Client: The target is a DUF1987 domain-containing protein from Bacteroidota, possibly just one domain of it: MEPLYIEGTDESPEIILDKSAGNFEFKGKSLPEDVKAFYNPVLEWLDGYIANPNPDTVVNFRMDYFNSASAKQIMDILTCFEKVYQKGNDVLIRWHFASDDEDMEDAGASYEGIVDLPIELIAY

The starting design is a 75-residue minibinder: SPPLELRTPAQRRADRVERRELMIEIMRILLEFRARYGPGNEAVERLMDAAFAVIFGSEDVDEHRRVYARLRGLQ

In silico complex, binder last:
């Protein structure tokens, strides 16, 4: 399947979804004007990935900020990876947060409570 | 308990943690509904929107009003 690359902007994250390279990354800020239109291609790509996933999937979230509308889309992304995990494949979410960013740490902890996925909280 | 705007910083933090934990449990129930009955139920999606506003939203009064409106299906 073709990789999905979305270039980051001041209001939307850089996204890399590359099955063959094993590279899954979300980075930057998320406050897009039309949150569903921005994330729909990502969720469509992930629906295809669920059908034939890699044996091991490591996903890096390196978010600087996101609004509540984006938070729901991120949860939907995580539930796609949860489906991969429930099929018996290995999945690890690496949630990176600046060591002085208590809100981003709390966001990662909230997702850890919401979805049944291994989530590693990584201070930098 | 005193009203939110009259609470100390420690009381506000404890209230935020409690609300977040309650909303996380509500979110897990809504995700189970989606798993059993499929996505696309508009009322369930609105409830999720409102719960996310509480989990990830601000502490101000206008934000709390917006969350309550989403829980009632208002826009």
């Amino acid at each position: 399947m073709e990789p999905l690359y979305i270039e980051g902007t001041d209001e939307s994250p850089e996204i890399i979804l590359d099955k063959s390279a094993g590279n899954f990354e979300f980075k930057g800020k998320s406050l897009p004007e039309d949150v569903k239109a921005f994330y729909n291609p990502v969720l469509e790509w992930l629906d295809g990935y669920i059908a034939n996933p890699n044996p091991d999937t490591v996903v890096n979230f390196r978010m600087d900020y996101f609004n509540s509308a984006s938070a729901k889309q991120i949860m939907d992304i995580l539930t796609c990876f949860e489906k991969v995990y429930q099929k018996g494949n290995d999945v690890l979410i690496r949630w990176h947060f600046a060591s002085d960013d208590e809100d981003m740490e709390d966001a990662g902890a909230s997702y850890e409570g919401i979805v049944d996925l291994p989530i590693e909280l990584i201070a930098y | 308990s005193p009203p939110l705007e009259l609470r100390t910083p420690a009381q506000r933090r404890a209230d935020r943690v409690e609300r977040r934990e309650l909303m996380i449990e509500i979110m897990r129930i809504l995700l189970e509904f989606r798993a059993r009955y499929g996505p696309g139920n508009e009322a369930v999606e609105r409830l999720m929107d409102a719960a996310f506003a509480v989990i990830f939203g601000s502490e101000d009064v206008d934000e709390h009003r917006r969350v309550y409106a989403r829980l009632r299906g208002l826009q």

What site does it cover?

Consultant: A mostly helical surface, where the target's hydrophobic Phe66, Ala71, Met75, Tyr111 and Ile114 lie alongside its charged Lys72, Asp76 and Asp106. The binder's first two helices rest across it. Every structure and outcome here reflects a computed view of the interface, not a laboratory measurement.

Client: Tell me if changing the binder's Met27 to His compromises binding.

Consultant: It doesn't; it strengthens predicted binding, and His27 is carried forward. Both side chains reach from the first helix to the target's Met75 and Ile114, so the local contacts don't explain the gain. Elsewhere, binder Arg16 gains a salt bridge to target Glu102, while binder Arg28 loses one to target Asp116.

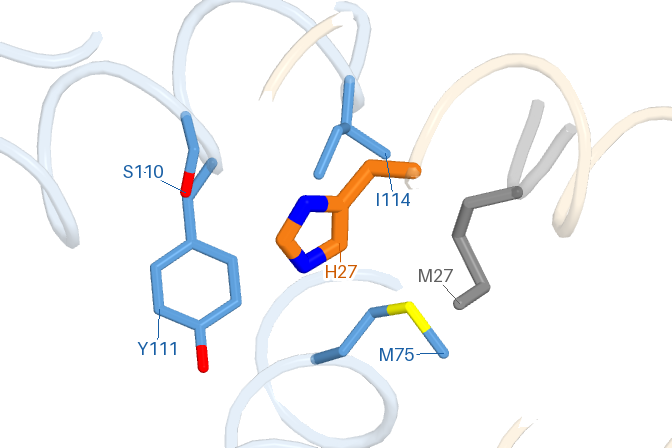
Met27 to His near target Met75 and Ile114, with the old side chain gray, the new one orange and target residues blue. Throughout, dashed lines are the polar contacts of just the one model drawn; the text goes by what most predictions agree on, which may be fewer bonds.

Client: How would you classify the effect of Arg16 to Tyr?

Consultant: Predicted binding decreases against the best design so far, so Arg16 stays. This first-helix position trades its salt bridge with target Glu102 for contact with target Asp106. A rigid aromatic ring may fit this acidic patch less well than a flexible chain.

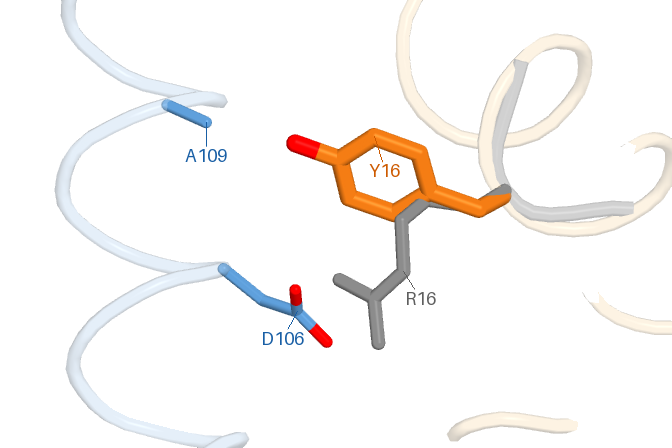
Arg16 to Tyr near target Asp106 and Ala109, with the old binder laid onto the new pose.

Client: Predict the consequence of Phe52 to Asn for target engagement.

Consultant: Probably much weaker engagement, so Phe52 is kept. From the second helix, its ring lies against the target's Ala71, Lys72 and Met75, whereas the variant cannot be placed reliably. Small, polar asparagine presumably cannot cover that largely nonpolar surface.

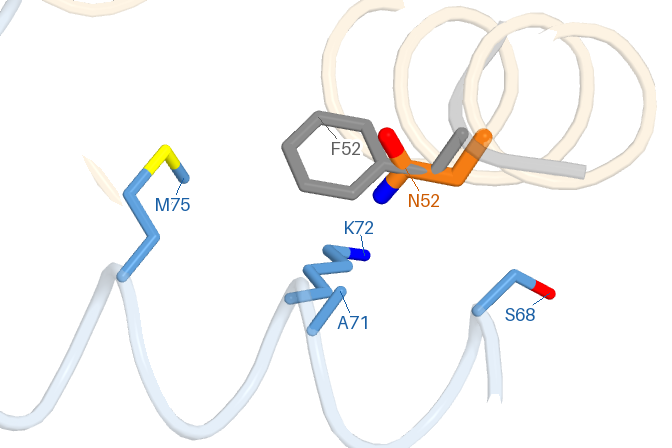
Phe52 to Asn, laid onto the earlier pose, near target Ala71, Lys72 and Met75.

Client: Does Arg16 to Met, together with Leu31 to Ile, compromise binding?

Consultant: No, predicted binding is about the same, though neither mutation is adopted. Met16 touches target Asp106 instead of pairing with Glu102, and Ile31, also on the first helix, loses leucine's steady contact with target Met75. Apparently neither original contact is indispensable, though the separate effects are unknown.

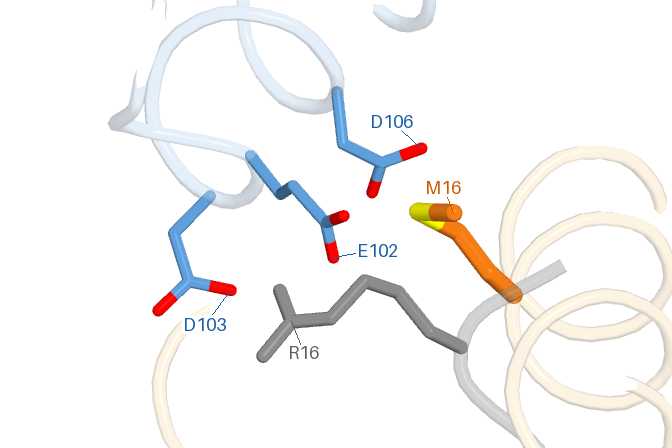
Arg16 to Met near target Glu102, Asp103 and Asp106.

Client: Is binding increased, decreased or unchanged by Arg16 to His with Phe52 to Asn?

Consultant: Greatly decreased in the prediction, and both are dropped. No dependable arrangement emerges to replace the old salt bridge and ring contacts. Asn52 did comparable damage alone, so this round says little about His16.

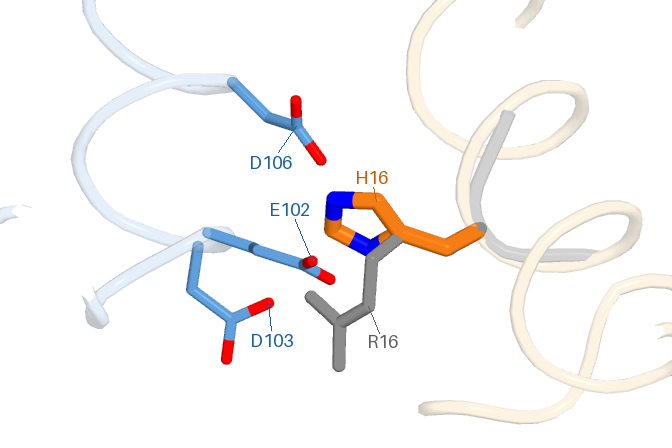
Arg16 to His, laid onto the earlier pose, near target Glu102 and Asp106.

Client: What would Arg34 to Tyr do to engagement?

Consultant: Probably weaken it sharply, so Arg34 remains. This first-helix arginine forms a salt bridge with target Asp76, despite lying near the target's positive Lys72. The variant's placement is uncertain, but losing that charge pair is a plausible cause.

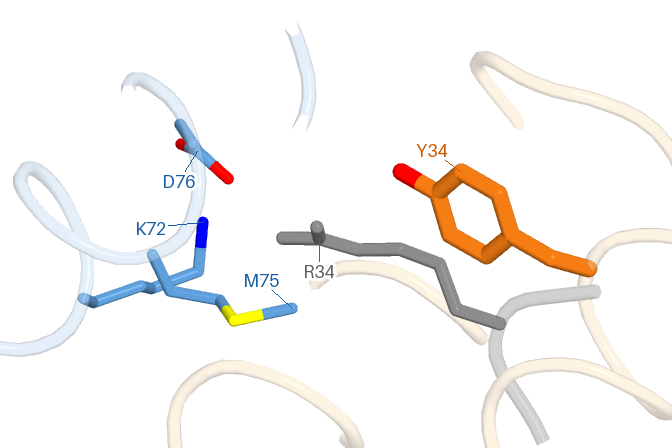
Arg34 to Tyr near target Lys72, Met75 and Asp76.

Client: Tell me if Arg20 to Asp compromises binding.

Consultant: Yes, predicted binding is severely compromised, and the mutation is discarded. Arg20, on the first helix, pairs with the target's Asp106 and touches its Ala109. Aspartate puts a negative charge beside that same Asp106, probably creating repulsion.

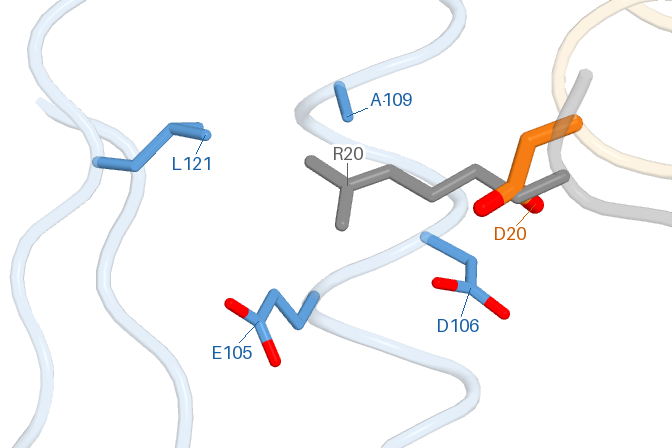
Arg20 to Asp near target Glu105, Asp106 and Ala109.

Client: Classify the effect of Arg20 to His plus Glu45 to Tyr.

Consultant: A large decrease in computed binding, so neither is kept. The pair removes Arg20's salt bridge to target Asp106 and the one from Glu45, on the second helix, to target Lys72. With no trustworthy structure and both changed together, I can't apportion the loss.

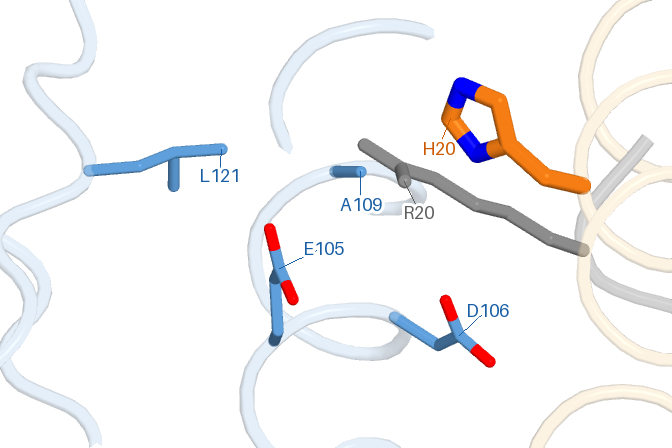
Arg20 to His near target Glu105, Asp106 and Ala109.

Client: What do you predict for Phe56 to Arg?

Consultant: Far weaker engagement is expected, so Phe56 stays. This second-helix ring nestles among the target's Phe66, Ser68, Ala71, Ala107 and Tyr111. Arginine adds a hydrogen bond to the backbone of target Phe66 but loses Ala107 and Tyr111. That bond probably cannot repay the lost packing and the cost of putting charge in a hydrophobic spot.

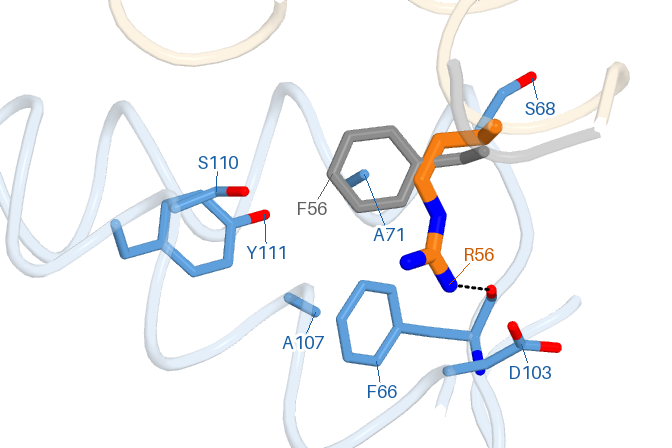
Phe56 to Arg near target Phe66, Ala71, Ala107 and Tyr111.

Client: Does Met23 to Arg compromise binding?

Consultant: No, modelled binding strengthens, and Arg23 joins the best design so far. Methionine at this first-helix position rests against target Ser110. Arginine keeps that contact and adds a hydrogen bond to the serine, which may explain the gain.

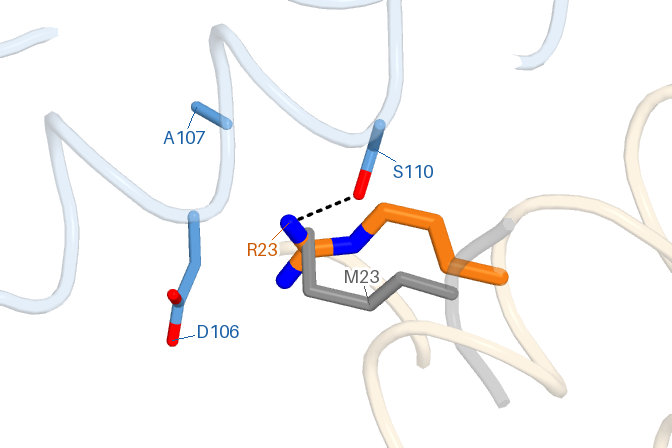
Met23 to Arg near target Asp106, Ala107 and Ser110.

Client: How would you classify Arg20 to Pro with Arg34 to Tyr?

Consultant: Predicted binding is greatly decreased, and both are rejected. The arginines that paired with target Asp106 and Asp76 are gone, and the binder has no convincing placement. Proline may disturb the first helix, but Tyr34 was already very costly alone.

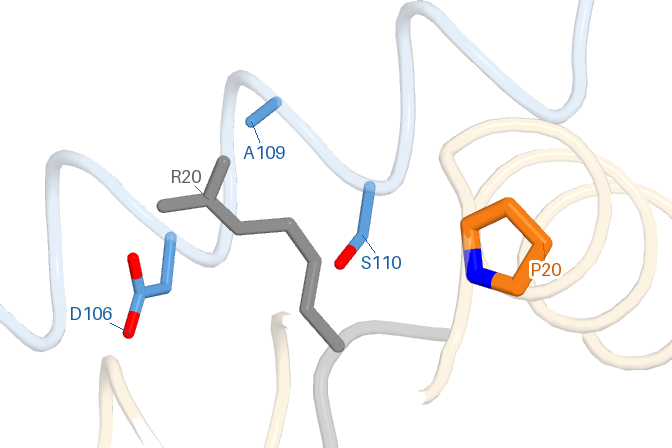
Arg20 to Pro, laid onto the earlier pose, near target Asp106, Ala109 and Ser110.

Client: Predict the consequence of Gly57 to Glu.

Consultant: Probably no real change in engagement, so it isn't adopted in this round. Glycine, on the second helix, makes no consistent contact, while glutamate touches target Ser68 and hydrogen-bonds to its side chain and backbone. Such bonds may only just repay the cost of displacing water.

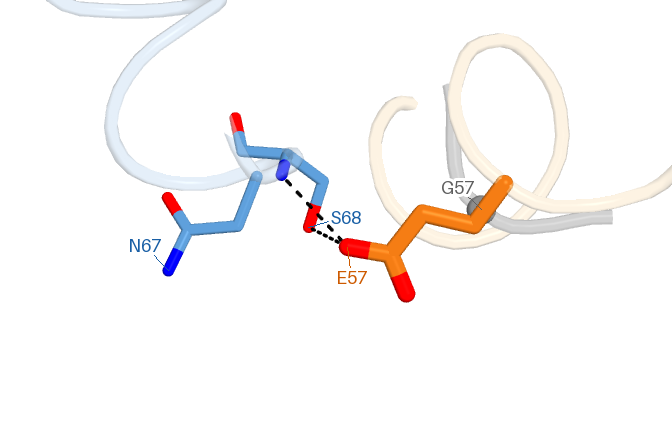
Gly57 to Glu near target Asn67 and Ser68.

Client: Tell me if Arg16 to Tyr with Asp49 to Ser compromises binding.

Consultant: Yes, predicted binding suffers badly, and neither goes forward. By now Arg16 forms salt bridges with the target's Glu102, Glu105 and Asp106, while Asp49, on the second helix, pairs with target Lys72. The variant lacks both charges and cannot be positioned with confidence. Tyr16 hurt earlier, but Ser49's share is unknown.

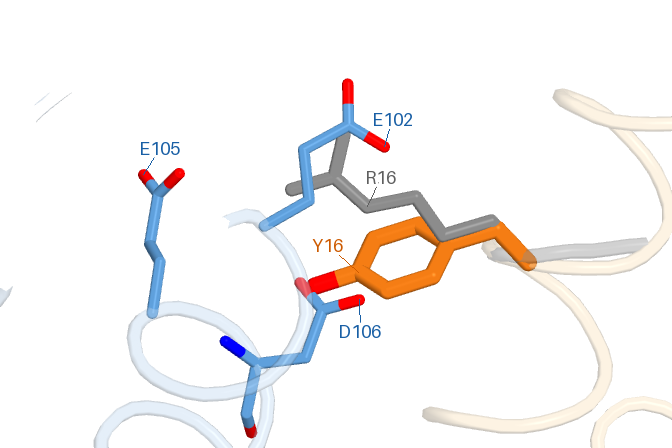
Arg16 to Tyr, laid onto the earlier pose, near target Glu102, Glu105 and Asp106.

Client: Ile24 to Val with Glu45 to Arg: is binding increased, decreased or unchanged?

Consultant: Steeply decreased, by prediction, so both are set aside. Ile24, on the first helix, sits against the target's Ser110, Gly113 and Ile114, and Glu45 pairs with target Lys72. Valine could loosen the packing and arginine could repel the lysine, but there is no reliable structure to support either idea.

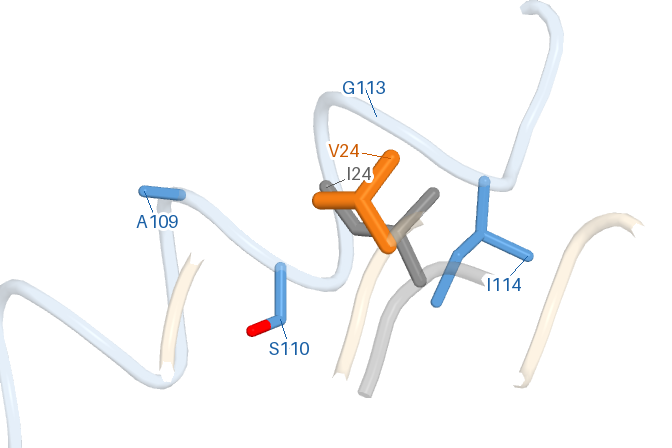
Ile24 to Val near target Ser110, Gly113 and Ile114.

Client: What would Arg20 to Val mean for engagement?

Consultant: Stronger engagement is predicted, and Val20 is carried forward. It gives up the salt bridge and instead fits against the target's Asp106, Ala109 and Ser110, although binder Phe56 loses touch with target Tyr111. Compact, neutral packing seems to suit this spot, suggesting that aspartate's trouble was its charge more than the missing bridge.

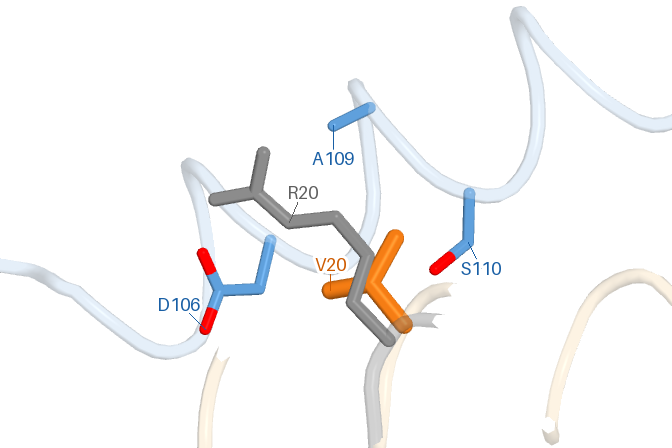
Arg20 to Val near target Asp106, Ala109 and Ser110.

Client: Does His27 to Met with Gly57 to Glu compromise binding?

Consultant: It doesn't; computed binding improves, and both are kept. Met27 retains histidine's contacts with target Met75 and Ile114 and adds Ser110, while Glu57 again hydrogen-bonds to target Ser68. Binder Phe56 regains target Tyr111, and binder Val20 loses target Ala109. Neither mutation can take sole credit. Histidine beat methionine earlier and Glu57 alone was neutral, so their effects seem to depend on the surrounding sequence.

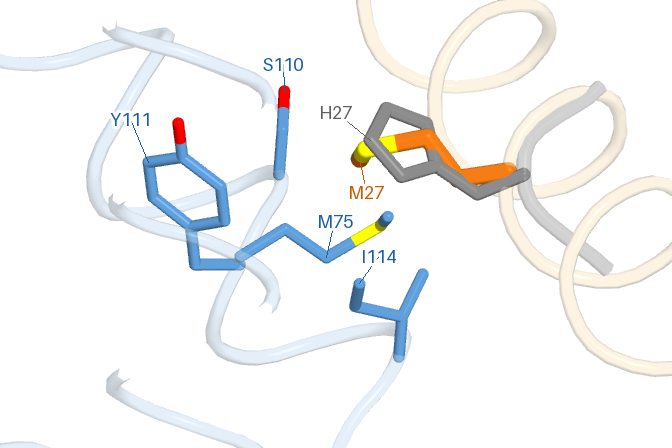
His27 to Met near target Met75, Ser110 and Ile114.

Client: Which design is best overall?

Consultant: The one with this sequence: SPPLELRTPAQRRADRVERVELRIEIMRILLEFRARYGPGNEAVERLMDAAFAVIFESEDVDEHRRVYARLRGLQ

It differs from the start by Arg20 to Val, Met23 to Arg and Gly57 to Glu, with position 27 back at methionine. It is predicted to bind far better than the starting design, and its interface is modelled with confidence.

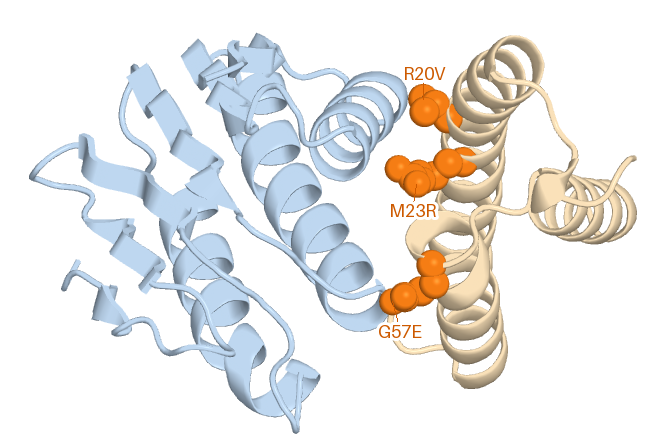
The whole final complex, with the target pale blue, the binder pale orange and side chains that differ from the start as orange spheres.

Client: So what does this target want from a binder?

Consultant: The predictions favor a hydrophobic center. The binder's Phe52 and Phe56 cover the surface around target Ala71, and polar or charged replacements there are very costly. Binder Ile24 and Met27 extend the packing toward target Ile114, though histidine also serves at 27.

Around that center, they favor complementary charges: binder Arg34 facing target Asp76, and Arg16 facing the acidic patch around target Glu102, where methionine may be tolerated. Binder Glu45 and Asp49 pair with target Lys72, though their importance is inferred only from combined mutations. Near target Ser110, the preference is for a compact, neutral side chain at binder position 20 and a long hydrogen-bond donor at 23. Binder Glu57 reaches target Ser68, with no demonstrated benefit alone.

The predictions argue against a negative charge at binder position 20, tyrosine at 16 or 34, and giving up aromatic packing to gain a hydrogen bond.